Designing a nanobody against a SnoaL-like protein

The target was a SnoaL-like domain-containing protein from Actinomycetes: MSQQNIELVRGGYQSFANGDTESLMALFDEDIEWVQPGESAVSGTYRGKAELGEFLVALAAKEPTISPRRFLADGETVIVLSEATIGGETGHSAEVYTIRNGKTMRVQVYGDTAMMERQYGRKPVAATG

The starting binder was a nanobody of 122 residues: QVQLQESGGGLVQPGGSLRLSCSASGSNFEVYYMGWYRQALGKQRELVANISRSGRIDYIDSVKGRFTISRDNAKNMVYLQMNSLKPEDTAVYFCNAIVTRKGRLLDAREYWGQGTQVTVSS

Computed backbone of the complex, before any changes:
């Protein structure tokens, strides 16, 4: 159970690294919630696959290298301790996955928000459109 | 390759208006984000306004209420209507786009225009 969830999550990192959009998106539930902390241009809460797709495009545009280093699992939760290199700068993060019925329902990132602001720029405050 | 082509810069008096336009051209691509950055002399480039394919809009606080970004997805055009211009808005304005090949979200690339000068002076 927990090892199966780890392998699902590991597959997601492999799909991202390989640019395999179809395989990556198939891992998420239709009601996925992705929470990217901080005040960078890519920060925010993304709900559903369409918004997740926009987030992934914005993230990928700076050509990050994301290297998962350690996988921990307990029940429906998988925690990945990762390194990300963007623009020659390396930061560390934890990505906390909630897995149900073989689909990712939620991802909460705990990461280097200062690095993300430097690399992606700051998000304007209280924008509504 | 995708090319960005800007127009609409110029010299204007305080309180005046300008409209910037930018087109993205190429083959087999989708534009996910279009927007405008600006760089004043001796300053770092900063985001002015950005609009996503789904219509999410962000503005820097100093232009909110004065500038309006819009896009025409069918024409791959983005526009920046700049009203109530102030001397502080003087800068080179750069069109920016984040683009993918169709069906390949993770193959995203960022493209920049050549920049267009906006000068607000009495």
């Amino acid at each position: 159970m927990s090892q199966q969830n780890i392998e699902l999550v590991r597959g997601g990192y492999q799909s991202f690294a390989n640019g395999d959009t179809e395989s990556l998106m198939a891992l998420f539930d239709e009601d996925i919630e992705w929470v990217q902390p901080g005040e960078s241009a890519v920060s925010g809460t993304y709900r559903g696959k369409a918004e997740l797709g926009e987030f992934l495009v914005a993230l990928a545009a700076k050509e990050p290298t994301i290297s998962p280093r350690r996988f921990l699992a307990d029940g429906e939760t998988v925690i990945v301790l990762s390194e990300a290199t963007i623009g020659g700068e390396t930061g560390h993060s934890a990505e906390v996955y909630t897995i149900r019925n073989g689909k990712t329902m939620r991802v909460q990132v705990y990461g280097d928000t200062a690095m993300m602001e430097r690399q992606y720029g700051r998000k304007p405050v209280a924008a509504t459109g | 390759q995708v090319q960005l082509q800007e127009s609409g810069g110029g010299l204007v008096q305080p309180g005046g208006s300008l409209r910037l336009s930018c087109s993205a051209s190429g083959s087999n691509f989708e534009v996910y984000y279009m927007g405008w950055y600006r760089q004043a002399l001796g300053k770092q480039r900063e985001l002015v306004a950005n609009i996503s394919r789904s219509g999410r809009i962000d503005y820097i606080d100093s232009v909110k209420g004065r500038f309006t970004i819009s896009r025409d997805n069918a024409k791959n055009m983005v526009y920046l209507q700049m009203n109530s211009l102030k001397p502080e808005d003087t800068a080179v304005y750069f069109c920016n786009a984040i683009v993918t090949r169709k069906g390949r979200l993770l193959d995203a690339r960022e493209y920049w225009g050549q920049g267009t000068q906006v000068t607000v002076s009495s």

The site centered on the target's helical stretch from E51 to K62, along with a patch from S15 to L24, strand residues T45 and Y46, and a loop around P124. The nanobody's binding loops divided this surface: CDR1 and CDR2 gathered around target E54, while CDR3 reached across target V57 to T21. Numbering runs sequentially along each chain and follows no antibody scheme. Every structure and binding outcome here came from computation, and none was measured.

The first mutant was R104N in CDR3, where the arginine had only grazed target T21. Predicted binding improved, making this the best design so far. The asparagine hydrogen-bonded to T21, though binder L47 lost contact with target P124. A short amide was probably easier to position against the threonine than a long, flexible arginine.

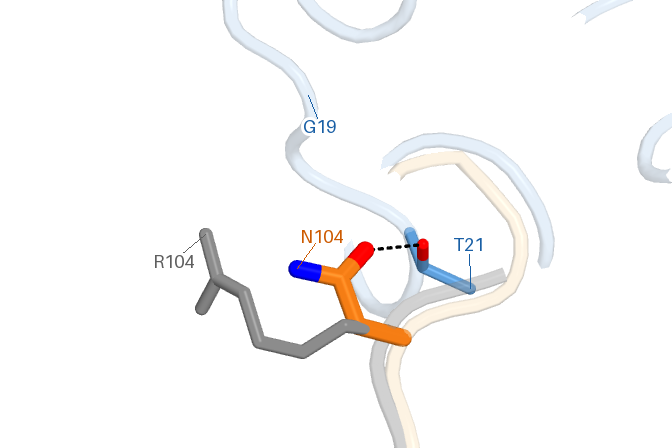
R104N near target G19 and T21, with the old side chain in gray, the new one in orange and target residues in blue. Each close-up shows one of several predicted models, with close polar atoms joined by dashes; the text counts only contacts that most of the models share.

Building on R104N, the next mutant added N28D at a CDR1 position with no lasting target contact. Binding held steady in the model. The aspartate found no partner either, and it was not kept.

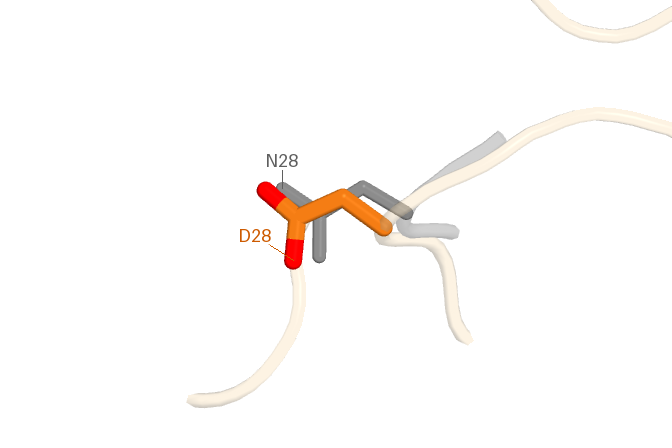
N28D, with no target residue near enough to draw.

Y32L, Y33K and S52D came together. In CDR1, Y32 had rested against target E54 and V57, while Y33 lay against E54 and A58 and hydrogen-bonded to the E54 backbone. S52 in CDR2 had also bonded to E54. The predicted effect on affinity was severely detrimental. The model could no longer place the binder reliably. Removing both rings while putting a negative charge near E54 plausibly disrupted the site, but no single substitution could be blamed.

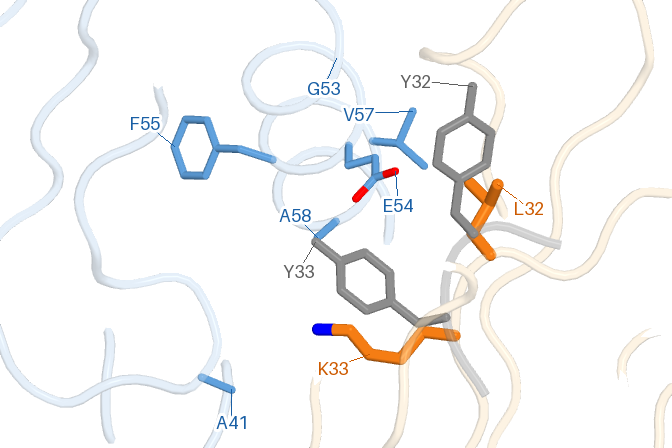
Y33K and Y32L, shown with target A41, G53, E54, F55, V57 and A58.

Y59N replaced a CDR2 tyrosine that just brushed target P124. In the model, it left the binder no better or worse than the best design so far. The asparagine made the same faint contact, suggesting that the ring had contributed little.

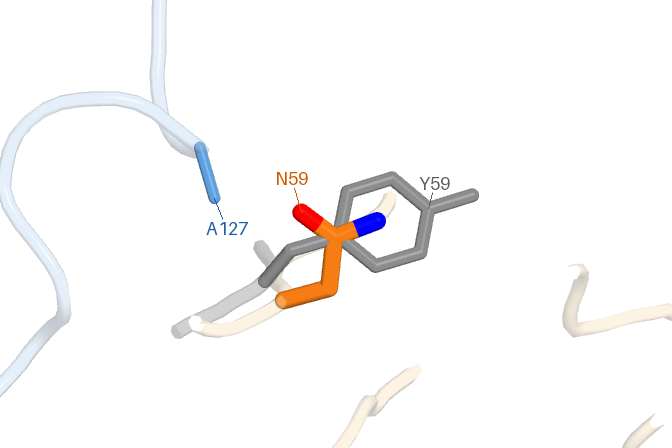
Y59N, shown with target A127.

Y59W put a larger ring in place of that lightly engaged tyrosine. Predicted binding was about the same. Tryptophan also only skimmed target P124, so its extra surface apparently went unused.

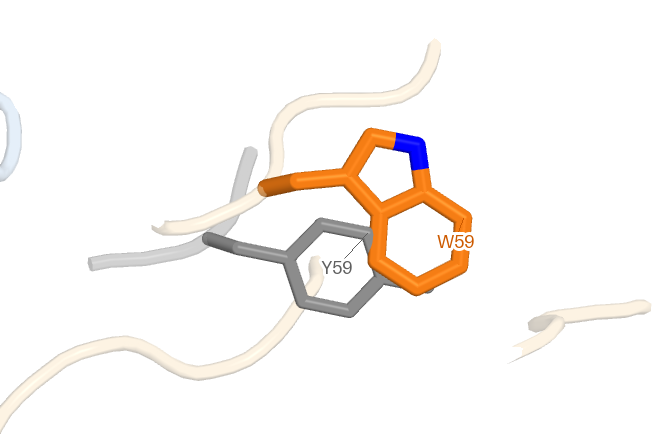
Y59W, with no target residue within drawing range.

Y32S removed the binder ring that lay against target E54 and V57. Once it was in the sequence, expected affinity was far lower. Serine scarcely reached V57 and no longer touched E54. The tyrosine had probably covered the valine and the nonpolar part of the glutamate, which so small a side chain could not do.

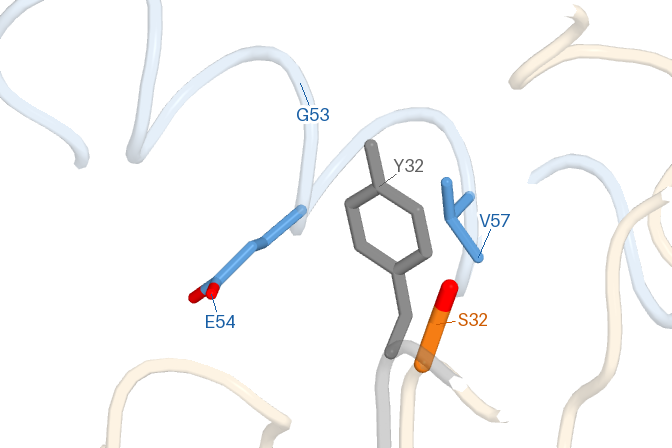
Y32S beside target G53, E54 and V57.

Y33F took the hydroxyl off the neighboring tyrosine, which had touched target E54 and A58 and bonded to the E54 backbone. Modelled binding was essentially unchanged. Phenylalanine lost the hydrogen bond but kept the packing and added target V57. Either the ring mattered more than the bond, or the new packing made up for it. The tyrosine stayed.

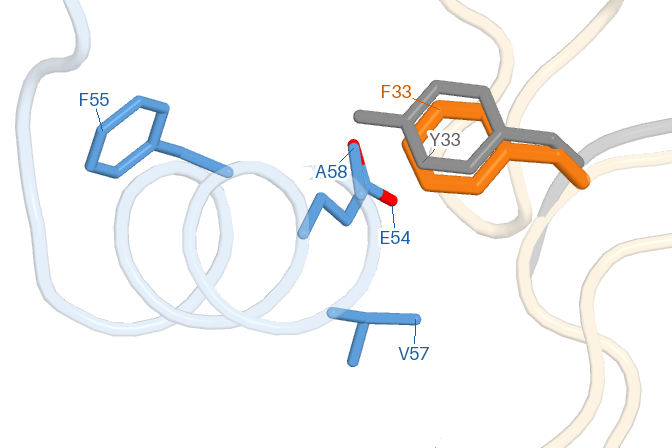
Y33F beside target E54, F55, V57 and A58.

D58K reversed the charge of a CDR2 residue that, in the best design so far, lightly touched target K123. Binding dropped, according to the model. The lysine did gain a hydrogen bond to the backbone of target A41 and contact with P124, but bringing a positive charge near K123 may have cost more than these returned.

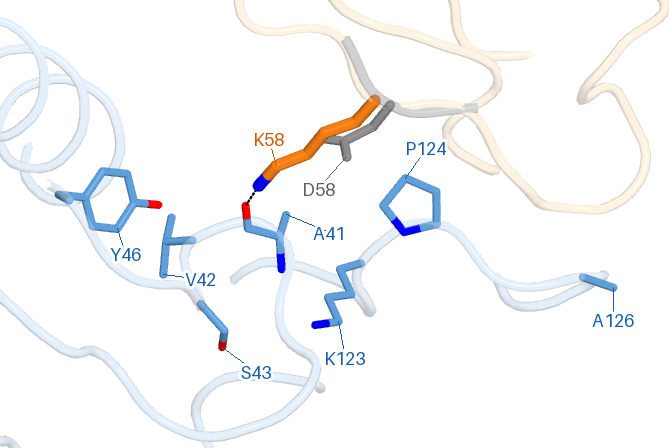
D58K among target A41, V42, S43, Y46, K123, P124 and A126.

Y59F removed the hydroxyl from the binder tyrosine at the edge of target P124. No real effect on affinity was predicted. Phenylalanine grazed P124 and V125, presumably too lightly to matter.

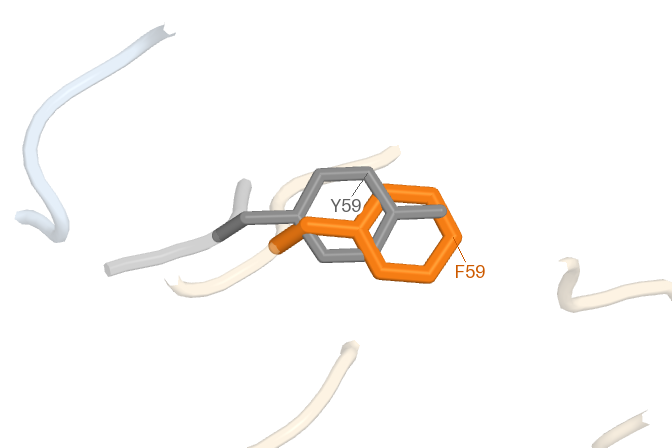
Y59F, with no target residue close enough to show.

Y32H placed a smaller, more polar ring where the binder met target E54 and V57. In the model, this left the nanobody worse at binding. Histidine held on to V57 but not E54, and that partial coverage may explain why the loss was milder than with serine.

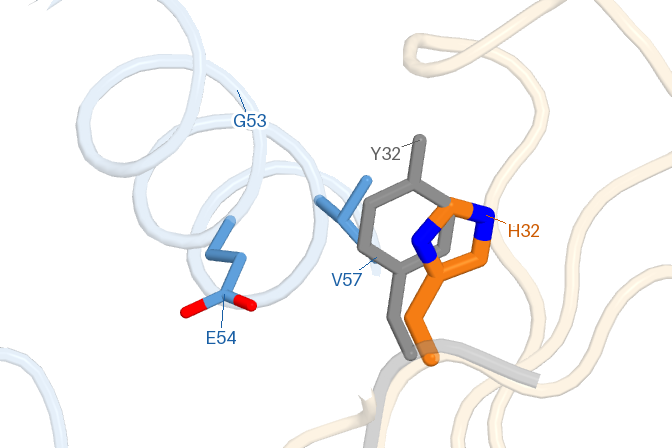
Y32H beside target G53, E54 and V57.

Y32W swapped the same tyrosine over target E54 and V57 for a bulkier ring. Predicted binding was weaker. Tryptophan kept both contacts and added target G53, but the backbone hydrogen bond from binder L106 to target T21 disappeared. The added bulk may have nudged CDR3 out of place, suggesting that fit mattered more here than size.

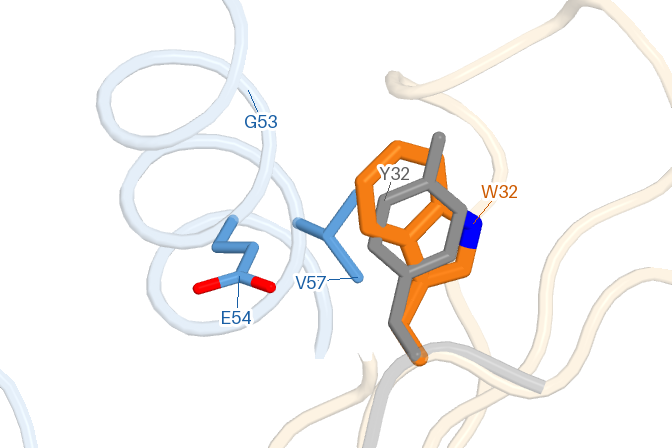
Y32W beside target G53, E54 and V57.

Y59R introduced a positive charge where the binder's tyrosine had skimmed target P124. With it in place, computed affinity was about unchanged. Arginine made only the same passing contact, so its charge probably stayed out in the solvent.

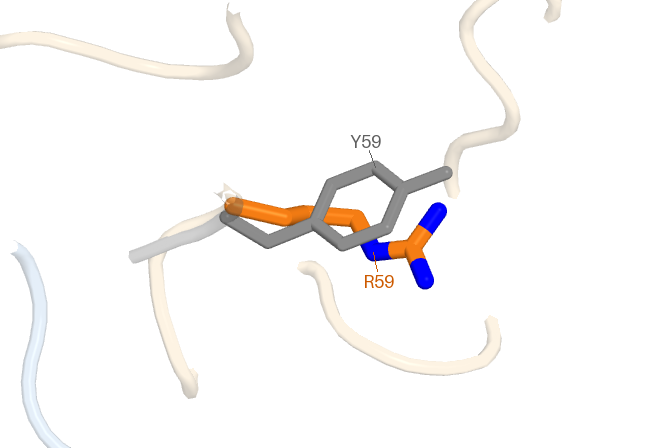
Y59R, with no target residue near enough to appear.

Y59I exchanged that tyrosine near target P124 for a branched, nonpolar side chain. Predicted binding again stayed level. Isoleucine hardly touched the proline, consistent with a position on the fringe of the interface. The best design so far still carried only R104N.

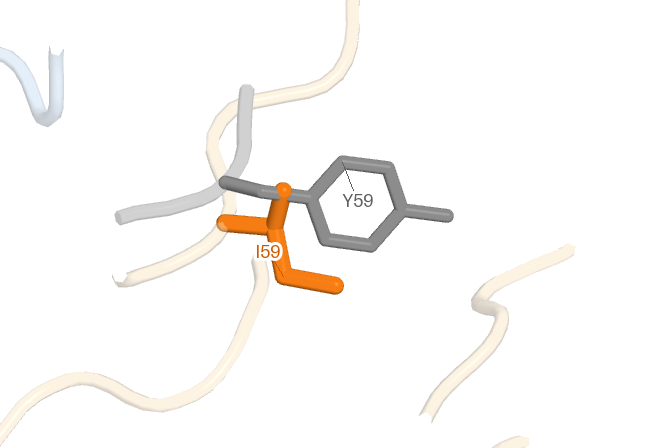
Y59I, with no target residue close enough to draw.

L106F enlarged a CDR3 leucine that nestled against target F16, G19 and L24 and bonded through its backbone to T21. Binding fell in the model. Phenylalanine kept the packing and also leaned on T21, but both its own backbone and binder N104 lost their hydrogen bonds to that threonine. The rigid ring likely shifted the loop enough to break them.

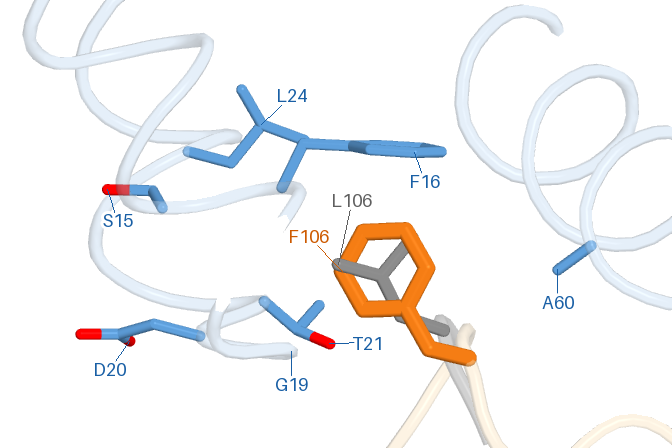
L106F among target S15, F16, G19, D20, T21, L24 and A60.

Another mutant combined R53L, V99A and A108S. R53 in CDR2 had grazed target E54. In CDR3, V99 had no stable target contact, and A108 sat against target V57, A60 and A61. The predicted effect on affinity was beneficial, and all three joined R104N in the best design so far. L53 still only grazed E54, and A99 stayed off the target. S108 hydrogen-bonded to the backbone of V57 and A61 while packing against both, although its contact with A60 lapsed, as did the bond from binder N104 to target T21. A small hydroxyl reaching the helix backbone was a plausible source of the gain, but no mutant tested it alone.

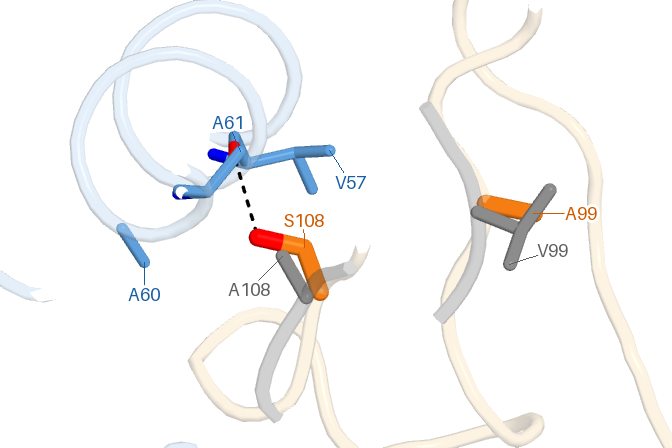
A108S and V99A, shown with target V57, A60 and A61.

On that background, T100A trimmed a CDR3 threonine that rested on target V57. In the model, it left the nanobody better at binding, and it was kept. Alanine still touched V57. Elsewhere, binder N104 regained its bond to target T21, binder I98 met target A58, and binder R56 bonded to the backbone of target T45. A smaller, nonpolar side chain may have let the binder settle more comfortably over the valine.

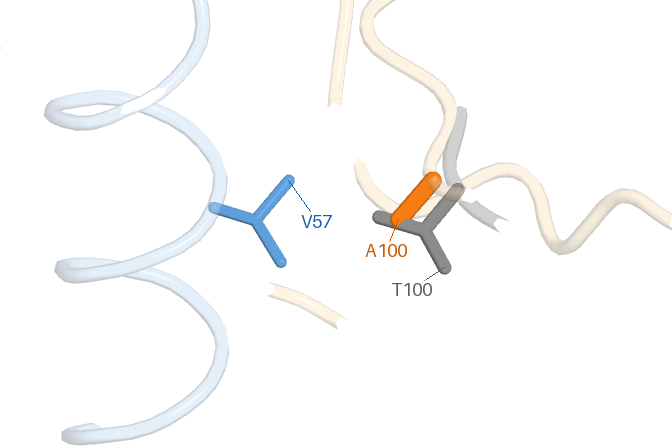
T100A beside target V57.

The best design overall carried R53L, V99A, T100A, R104N and A108S. It was predicted to bind far better than the starting nanobody, with a confidently modelled interface.

Its sequence was: QVQLQESGGGLVQPGGSLRLSCSASGSNFEVYYMGWYRQALGKQRELVANISLSGRIDYIDSVKGRFTISRDNAKNMVYLQMNSLKPEDTAVYFCNAIAARKGNLLDSREYWGQGTQVTVSS

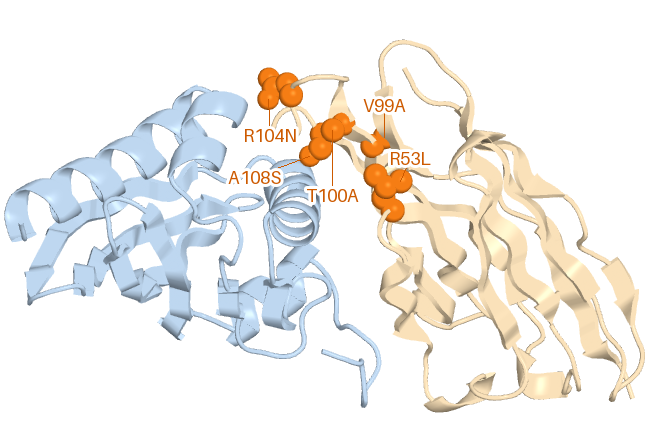
The final complex, with the target in pale blue, the binder in pale orange and the side chains changed from the start as orange spheres.

Taken together, the predictions favored a binder that covered target E54, V57 and A58 with aromatic rings: tyrosine at binder position 32, and tyrosine or phenylalanine at 33. Binder S52 and S54 supplied hydrogen bonds to E54, and binder E110 paired with target K62, though none was tested alone. Beside target V57, small residues were favored, with alanine at 100 and, less certainly, serine at 108. Around target T21, the preferred pairing was a short polar asparagine at 104 and a leucine at 106 against the nonpolar F16 and L24.

The predictions argued against shrinking or enlarging binder Y32, placing lysine at 58 near target K123, or crowding position 106 with phenylalanine. Binder positions 28 and 59 were indifferent to everything tried. New contacts alone did not ensure better predicted binding, and the favored side chains appeared to be those that fitted the helix while leaving the CDR3 backbone bonded to target T21.